Biochemist: The target is a Zn-dependent hydrolase, a glyoxylase from Cyanobacteriota, or possibly one domain of it: MKSTLSTSQSLARLSKPPRLILSEIGASAAPHHPAIYAFPPNRDTLGGTAYFIVESSASGSVNILVDCPAWNETCQAFLQQHGGVQWLFLTHRNSIGQAQTVQQIFDCNIVMQEQEAYLLPGSKVTTFHHTLTLTPQTRAIWTPGHSPGSSCLYHSGFGGVLFTGRHLLPTPQGVLSPIRIPKTFHWQRQLNSVQKLIDEFSPDTLNIICPGANLGFLRGQLALEQGYDRIKNALATQTAGEK

The starting binder is a nanobody: EVQLVESGGGLVQAGGSLRLFCAASGFTFSDSDIAWLRQAPGKRREWVADIATNGNTLYADSVKDRFTISRDNAKNTVSLQMNSLKPEDTAIYFCARYIIPRPNTVTDSGDNQIYWGQGTQVTVSS

Computed backbone of the complex, before any changes:
Amino acid sequence: MKSTLSTSQSLARLSKPPRLILSEIGASAAPHHPAIYAFPPNRDTLGGTAYFIVESSASGSVNILVDCPAWNETCQAFLQQHGGVQWLFLTHRNSIGQAQTVQQIFDCNIVMQEQEAYLLPGSKVTTFHHTLTLTPQTRAIWTPGHSPGSSCLYHSGFGGVLFTGRHLLPTPQGVLSPIRIPKTFHWQRQLNSVQKLIDEFSPDTLNIICPGANLGFLRGQLALEQGYDRIKNALATQTAGEK
Amino acid sequence: EVQLVESGGGLVQAGGSLRLFCAASGFTFSDSDIAWLRQAPGKRREWVADIATNGNTLYADSVKDRFTISRDNAKNTVSLQMNSLKPEDTAIYFCARYIIPRPNTVTDSGDNQIYWGQGTQVTVSS
């Protein structure tokens, strides 16, 4: 697409820029510190929220895009300005969006749980069964239920951040929960996957939840604090309500 | 067989120094990035420093200007010089190598992406 407008007003009309949600120091003050951005919801992922982890290693940028944002000039420029995309982690099948295009532009390593990778036949995908380490601070965790390959991404910074995709979502009341829908692959496995996260983490290792959708229910917040307590309460409420 | 063996830990008073070593075998050491991580009781392992194949280094803020990572490709070792030690530096220290999948390839990378040793204990008394 050729743009006849090259001002910030032109870009604002096309899409909203991503928002910084977590940084150990202000994003402009510490280039080697991780920072996490959230993108606006987009139609290609059914109203999903993508996240972008900006991080460095001794070998250079190790940036991780979690799910696909709306693909437009604002998104592409933002990603390029922050060192590109080295990893594209897809939490589940409905988050694929424009993943092939992202890989063509950034030459990123696409990561997806093995039961869903067949949905990307034109792309090269790194798969995993139970877990995969992307960086020393970041690992994927298979949490089946919403879909066969539904997975979370864990980053150890900020006291622990879990990107849950659609495995755990805000309800209209702003409470984190597994949500059963007609397309849910396997409800009991989704509940078992919540228990798996409770067993994996603690209050000291899981502080922040970054849901992959429904952020509008958070009244302007883009992440949830007290993450461990929230996943424990989510399962406890769900099992009590099943009766 | 990939092996990483940490040594050089011990008990030291606050303000003191220690030098840790990581001896590597079973892989092409000069082609691998190496990291130091640490784990305090009841805490998750945290990244401390890493060193790239070209010698570039990066440090966690909590240790910057106090710790120095270096590598000796002839001896297949990485070292961590730790100065001005504080009680909060008390931890088991691990060196680690991880296998990063190549871009644009399909791999089935399981839990075996991180190789590390049993660690070496550092205790800093106040």
């Amino acid at each position: 697409m050729k743009s006849t407008l090259s001002t910030s007003q032109s870009l604002a009309r096309l899409s909203k820029p991503p928002r910084l949600i977590l940084s150990e120091i202000g994003a402009s003050a510490a280039p080697h510190h991780p920072a996490i951005y959230a993108f606006p919801p987009n139609r290609d992922t059914l109203g999903g929220t993508a996240y972008f982890i900006v991080e460095s290693s001794a070998s250079g940028s190790v940036n991780i895009l979690v799910d696909c944002p709306a693909w437009n000039e604002t998104c592409q420029a933002f990603l390029q300005q922050h060192g590109g995309v080295q990893w594209l982690f897809l939490t589940h099948r409905n988050s694929i969006g424009q993943a092939q295009t992202v890989q063509q532009i950034f030459d990123c390593n696409i990561v997806m749980q093995e039961q869903e990778a067949y949905l990307l036949p034109g792309s090269k995908v790194t798969t995993f069964h139970h877990t995969l380490t992307l960086t020393p601070q970041t690992r994927a965790i298979w949490t089946p239920g919403h879909s066969p390959g539904s997975s979370c991404l864990y980053h150890s910074g900020f006291g622990g951040v879990l990107f849950t995709g659609r495995h755990l979502l805000p309800t209209p009341q702003g409470v984190l929960s597994p949500i059963r829908i007609p397309k849910t692959f396997h409800w009991q496995r989704q509940l078992n996957s919540v228990q798996k996260l409770i067993d994996e983490f603690s209050p000291d290792t899981l502080n922040i939840i970054c849901p992959g959708a429904n952020l509008g229910f958070l009244r302007g917040q883009l992440a949830l604090e007290q993450g461990y307590d929230r996943i424990k309460n989510a399962l406890a409420t769900q099992t009590a309500g099943e009766k | 067989e990939v092996q990483l063996v940490e040594s050089g830990g011990g008990l030291v008073q606050a303000g003191g120094s220690l030098r840790l070593f990581c001896a590597a075998s079973g892989f092409t050491f000069s082609d691998s990035d190496i990291a130091w991580l640490r784990q305090a009781p009841g805490k998750r392992r945290e990244w401390v420093a890493d060193i790239a194949t070209n010698g570039n280094t990066l440090y966690a803020d909590s240790v910057k200007d106090r710790f120095t990572i270096s590598r000796d490709n002839a001896k297949n070792t990485v070292s961590l010089q730790m100065n001005s030690l504080k009680p909060e530096d008390t931890a088991i220290y691990f060196c680690a190598r991880y296998i990063i999948p190549r871009p644009n390839t399909v791999t089935d990378s399981g839990d075996n992406q991180i190789y590390w040793g049993q660690g070496t204990q550092v205790t800093v008394s106040s």

Where do they meet?

Structural biologist: The nanobody's CDR2 lies against the target's Ser56 to Ser59, mostly loop, with help from CDR1. CDR3 reaches across target strands bearing Trp87, Asn109, Thr126 and Thr133, and onto Pro136. Numbering runs sequentially along each chain, without an antibody scheme. All structures and outcomes here are computed, and none is measured.

Biochemist: Is binding to the target preserved in the N104D+D108Y variant?

Structural biologist: No, it's predicted to be reduced. In CDR3, Asp104 trades packing against the target's Lys124 for a hydrogen bond from its backbone, and Tyr108 forms backbone hydrogen bonds with target Thr127. The binder's Leu58 loses target Ser56, but the contacts don't clearly explain the decline. The parent sequence, meaning the best design so far, is unchanged.

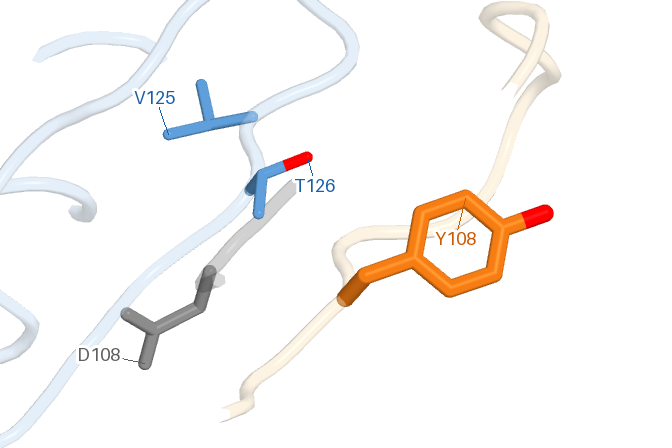
D108Y near target Val125 and Thr126, with the old binder laid onto the new pose; the old side chain is gray, the new one orange and the target's residues blue. These views use one predicted model apiece and draw its polar contacts as dashes; the text follows the consensus of the predictions, so the two can differ.

Biochemist: Is complex formation favoured or disfavoured by P101W+R102S?

Structural biologist: Strongly disfavoured in the prediction, with no reliable placement of the binder. In the parent's CDR3, Pro101 rests against target Trp87 and Thr126 while its backbone bonds to Asn109; Arg102 has no steady partner. Losing the compact, rigid proline is the likelier cause, though the replacements aren't separated.

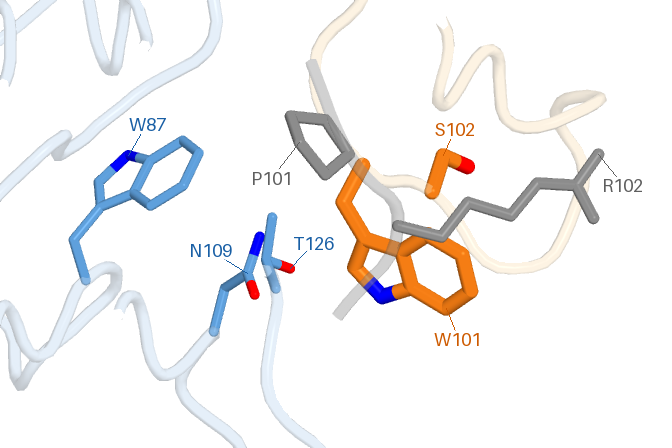
P101W+R102S laid onto the earlier pose, beside target Trp87, Asn109 and Thr126.

Biochemist: Suppose A52V were present. Would this become a poorer binder?

Structural biologist: Yes, a far poorer one is predicted, and no convincing complex emerges. Ala52 in CDR2 sits against the target's Ala58 and Ser59. Presumably there is room for a methyl group but not for branched valine.

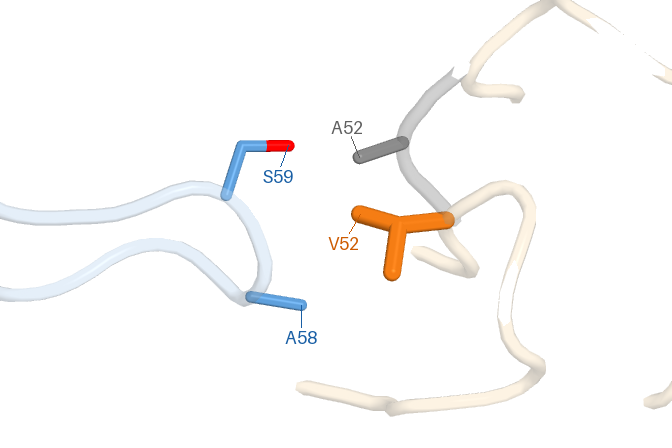
A52V beside target Ala58 and Ser59.

Biochemist: Is binding preserved with D50S+N56W?

Structural biologist: No, predicted binding falls sharply and the pose becomes uncertain. In CDR2, Asp50 hydrogen-bonds to the backbone of target Ala58, which the binder's Asn56 only grazes. Serine may be too short to keep that bond, or tryptophan may crowd the loop.

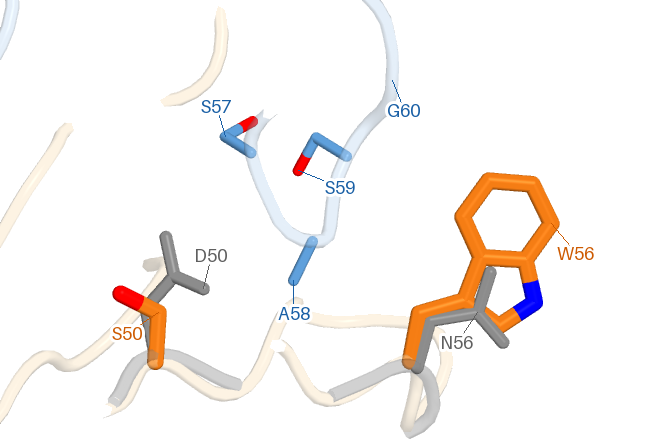
D50S+N56W laid onto the earlier pose, beside target Ser57 to Gly60.

Biochemist: Does D50Y+T107N favour or disfavour the complex?

Structural biologist: It heavily disfavours the modelled complex, again leaving no dependable pose. Thr107 in CDR3 only brushes target Thr126 and Thr127, whereas tyrosine puts a bulky ring in place of the carboxylate bonded to target Ala58. Both variants lacking Asp50 fare badly, which implicates it without isolating it.

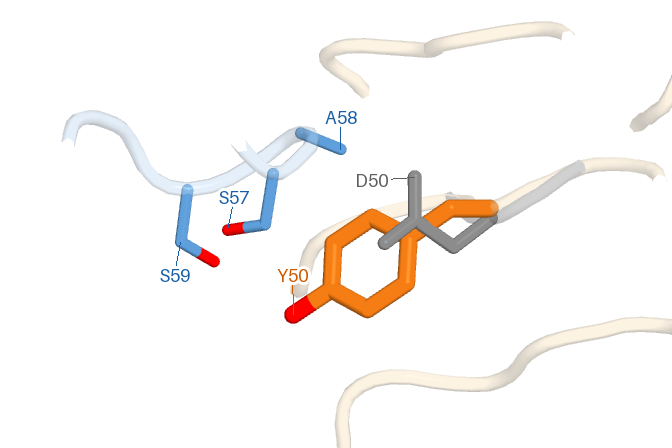
D50Y laid onto the earlier pose, beside target Ser57, Ala58 and Ser59.

Biochemist: Would Q113V make it a poorer binder?

Structural biologist: Yes, a poorer one, by prediction. Gln113 in CDR3 lies against target Thr133 and hydrogen-bonds to its backbone. Valine keeps the packing, but its side chain cannot make that bond, suggesting that this strand prefers a polar partner.

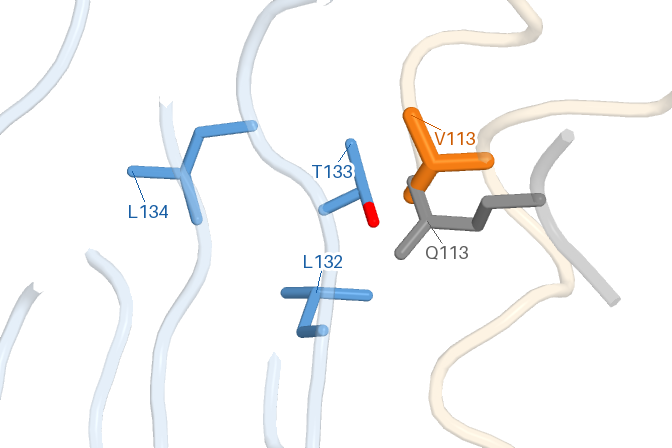
Q113V beside target Leu132, Thr133 and Leu134.

Biochemist: Is binding preserved in the Y98W+Q113N variant?

Structural biologist: Preserved and improved, according to the prediction. In CDR3, Trp98 covers target Pro136 as tyrosine does. Asn113 keeps the bond to the target's Thr133 backbone and adds packing against Leu132. The binder's Asp108 and Gly110 also pair backbone to backbone with the target's Val125 to Thr127 stretch. A larger ring and shorter amide may seat the loop better, though their shares are unclear. This becomes the parent sequence.

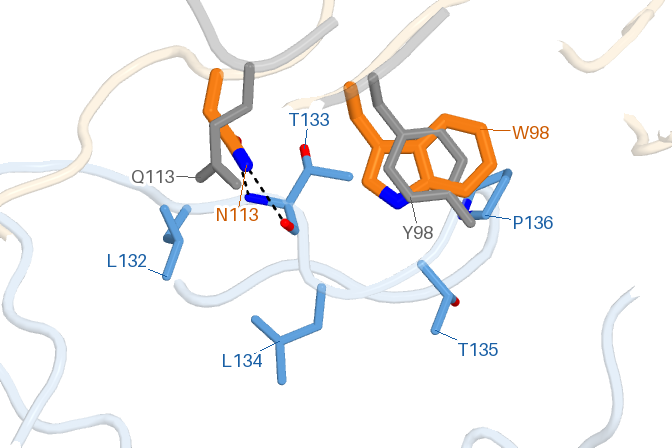
Y98W+Q113N beside target Leu132 to Pro136.

Biochemist: Is complex formation favoured or disfavoured by N113V?

Structural biologist: Disfavoured, as modelled. Valine still touches target Leu132 and Thr133, but the hydrogen bond goes. The pose shifts, and the binder's Asp108 loses its backbone pairing while other backbone bonds appear. Valine thus trails both amides here, plausibly because it cannot hydrogen-bond through its side chain.

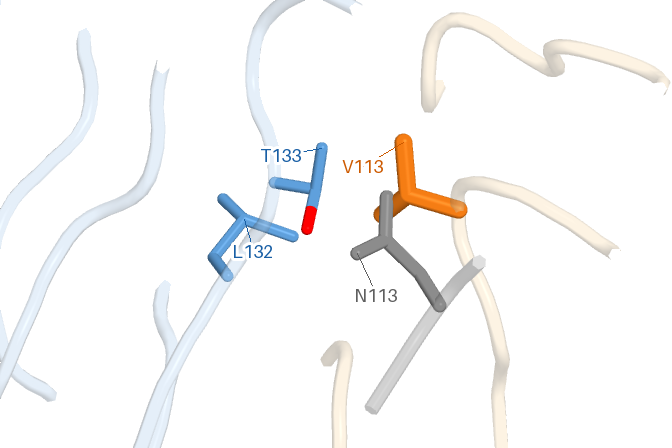
N113V beside target Leu132 and Thr133.

Biochemist: Suppose N104G were present. Would binding be poorer?

Structural biologist: No, it's expected to be better. Asn104 hardly meets target Lys124, and glycine only skims Lys124 to Thr126. The gains lie elsewhere: Trp98 reaches target Val62 and Thr135, and framework Leu37 meets target Pro136, although the binder's Asp108 and Gly110 lose their backbone pairing. Glycine's flexibility may let CDR3 settle differently. N104G joins the parent sequence.

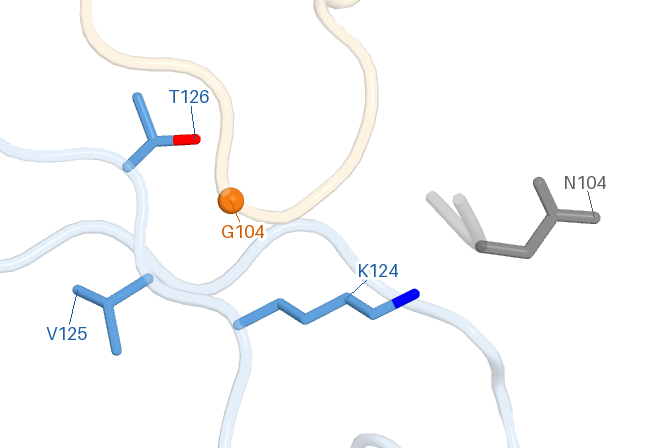
N104G near target Lys124, Val125 and Thr126, with the old binder laid onto the new pose.

Biochemist: Is binding preserved with T107F+D111E?

Structural biologist: Yes, essentially preserved in the prediction. Thr107's side-chain bond to the target's Thr127 backbone gives way to a bond between backbones, and Phe107 lies against target Thr126 and Leu132. Nearby in CDR3, Glu111 loses the bonds aspartate makes with target Thr133. Gain and loss may cancel, and neither replacement is kept.

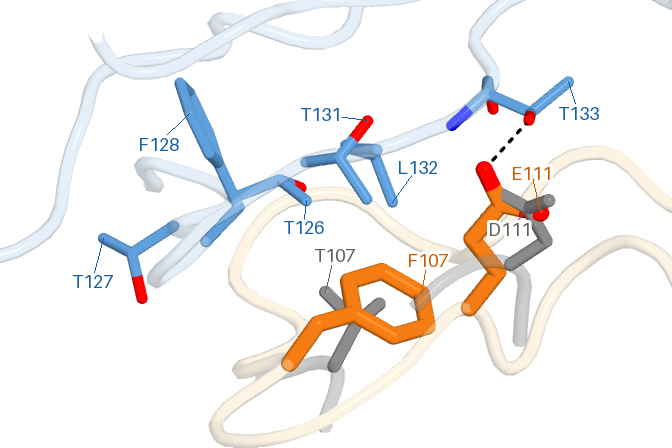
T107F+D111E beside target Thr126, Thr127, Leu132 and Thr133.

Biochemist: Does I100A favour or disfavour the complex?

Structural biologist: It's computed to disfavour it. Ile100 in CDR3 leans on the target's Trp87, which alanine scarcely reaches. The binder's Trp98 also loses target Val62, and its Leu37 loses target Pro136. Hydrophobic bulk here seems to support the surrounding packing.

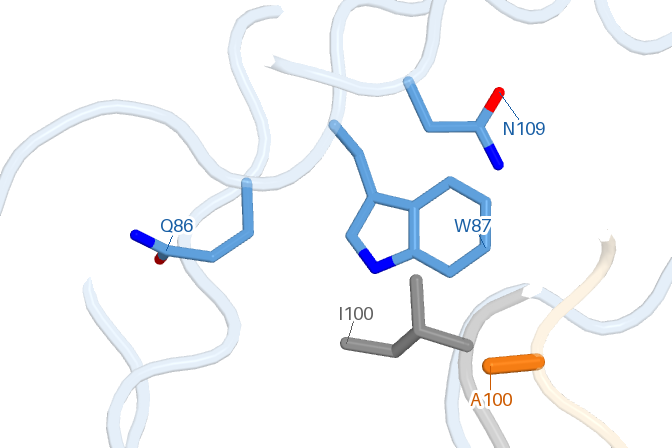
I100A beside target Gln86, Trp87 and Asn109.

Biochemist: Would I100A+T107F give a poorer binder?

Structural biologist: No, one predicted to be about as good as the parent. Ala100 leaves target Trp87, but Phe107 now lies against that ring and bonds through its backbone to target Thr126. Since I100A alone is worse, phenylalanine appears to compensate, perhaps by covering the same surface. The parent sequence stays.

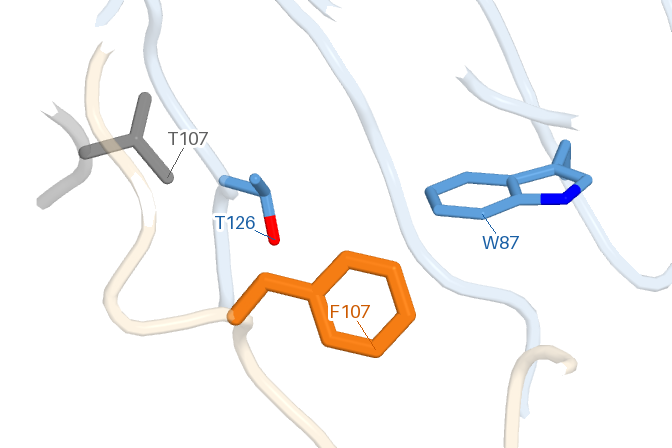
T107F near target Trp87 and Thr126, with the old binder laid onto the new pose.

Biochemist: Is binding preserved in the W98Y variant?

Structural biologist: No, predicted binding is reduced. Trp98 spans the target's Ser57, Val62, Thr135 and Pro136, while tyrosine retains only Pro136. This reversal isolates position 98 and suggests that the broader indole suits the patch better, so tryptophan stays.

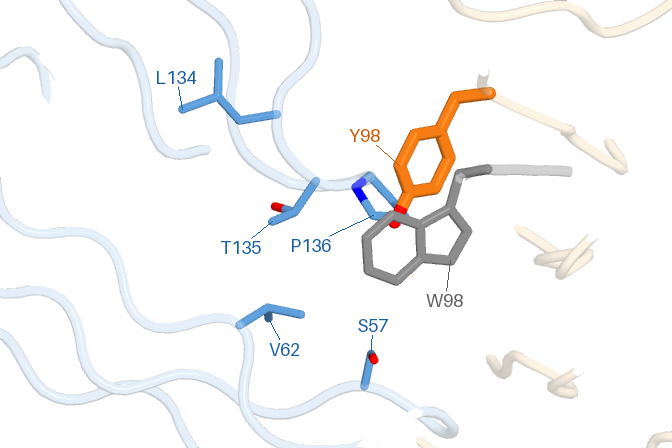
W98Y beside target Ser57, Val62, Thr135 and Pro136.

Biochemist: Is complex formation favoured or disfavoured by T107F+I114V?

Structural biologist: Favoured, in the prediction. Phe107 exchanges threonine's bond to target Thr127 for packing against Thr126. Val114 in CDR3 keeps isoleucine's contacts with target Thr133 and Pro136 and adds Thr135. The binder's Asn112 takes over from Asn113 in making a side-chain bond to the target's Thr133 backbone, and Asn113 meets target Trp87 as Ile100 leaves it. Smaller valine may let this segment fit more closely, but neither replacement is tested alone. Both enter the parent sequence.

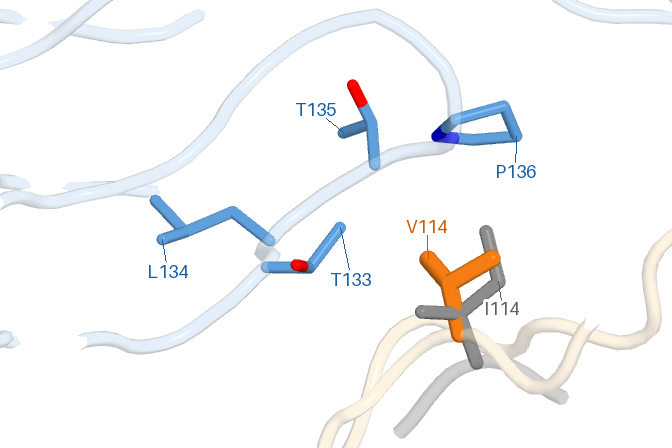
I114V beside target Thr133 to Pro136.

Biochemist: Suppose I51L+L58F were present. Would this become a poorer binder?

Structural biologist: Yes, a poorer one is expected. In CDR2, Leu58 fits against the target's His32 and Ser56 to Ala58. Phenylalanine gives up His32 and Ser56 for target Pro31, while position 51 has little contact either way. Framework Asp61 loses its bond to target His33, though new bonds form nearby. The ring may fit less well, but an internal effect of Leu51 is also possible.

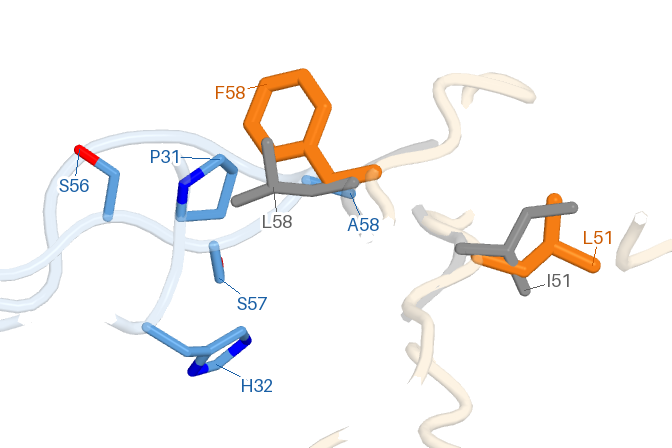
I51L+L58F beside target Pro31, His32 and Ser56 to Ala58.

Biochemist: Is binding preserved with T105L+N113S?

Structural biologist: No, it's computed to weaken. The backbone bond from CDR3 position 105 moves from target Thr126 to Asn109. Ser113 still touches target Trp87 and bonds to the backbones of Thr133 and Leu134, but lacks asparagine's packing on Leu134 and its backbone pairing with Thr133. Either replacement could be responsible.

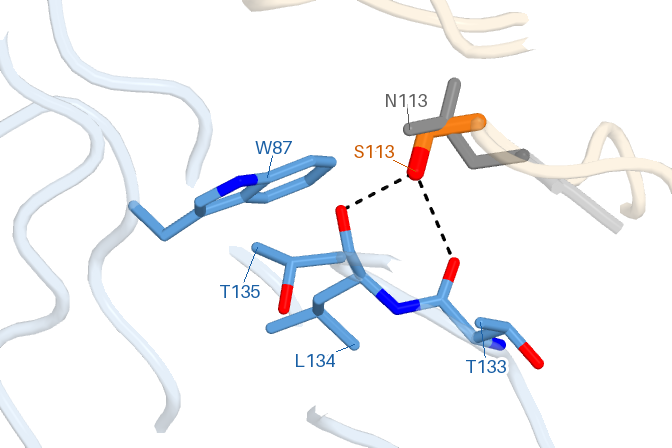
N113S beside target Trp87 and Thr133 to Thr135.

Biochemist: Does P101G+N112L favour or disfavour the complex?

Structural biologist: It's predicted to disfavour it strongly. Gly101 loses proline's packing against target Trp87 and Asn109, along with the backbone bond to Asn109. Leu112 touches target Leu132 but gives up the bond to Thr133. A loosened loop and a lost polar anchor could both contribute, and neither replacement is kept.

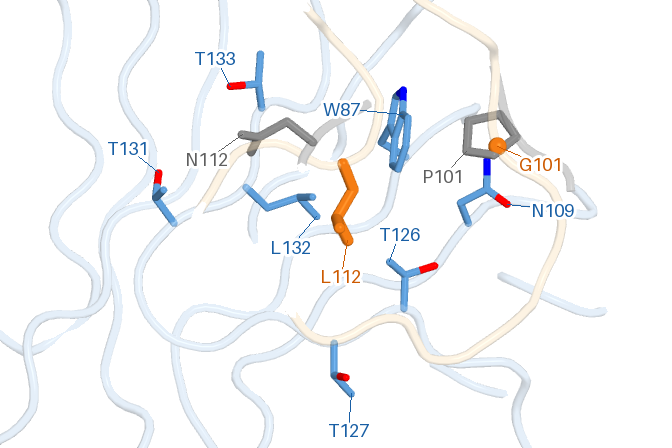
P101G+N112L beside target Trp87, Asn109, Leu132 and Thr133.

Biochemist: Which design comes out best overall?

Structural biologist: The one carrying Y98W+N104G+T107F+Q113N+I114V, all in CDR3. It is predicted to bind far better than the start, with a confidently modelled interface.

Its sequence is: EVQLVESGGGLVQAGGSLRLFCAASGFTFSDSDIAWLRQAPGKRREWVADIATNGNTLYADSVKDRFTISRDNAKNTVSLQMNSLKPEDTAIYFCARWIIPRPGTVFDSGDNNVYWGQGTQVTVSS

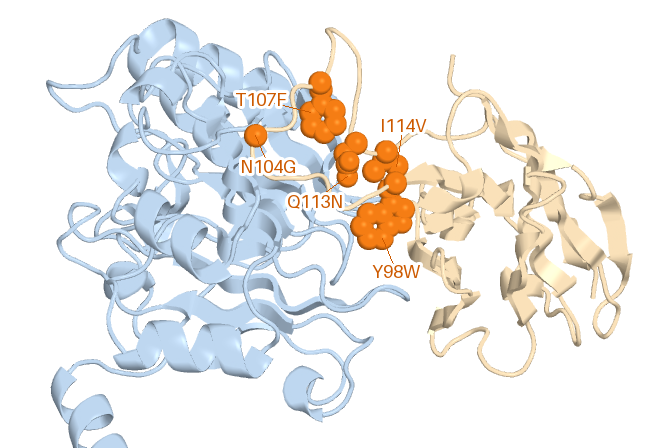
The whole final complex, with the target pale blue, the binder pale orange and the side chains that differ from the start as orange spheres.

Biochemist: What does this target want from a binder?

Structural biologist: At the target's Ser57 to Ser59 loop, the predictions favour the original CDR2: small Ala52, Asp50 bonding to the backbone, and Leu58 alongside. Avoid extra bulk there, although only position 52 is tested alone.

In CDR3, they favour a broad Trp98 over target Val62, Thr135 and Pro136, rigid Pro101 against target Trp87, a sizeable hydrophobic residue at 100, and flexible Gly104. Along the target's Thr133 strand they favour hydrogen-bonding Asn112 and Asn113, while Phe107 and Val114 are supported as a pair. The evidence for Pro101 and Asn112 also comes only from double replacements.

Avoid valine at 113, a return to tyrosine at 98, and trimming the side chains that cover the target's Trp87 unless another takes their place.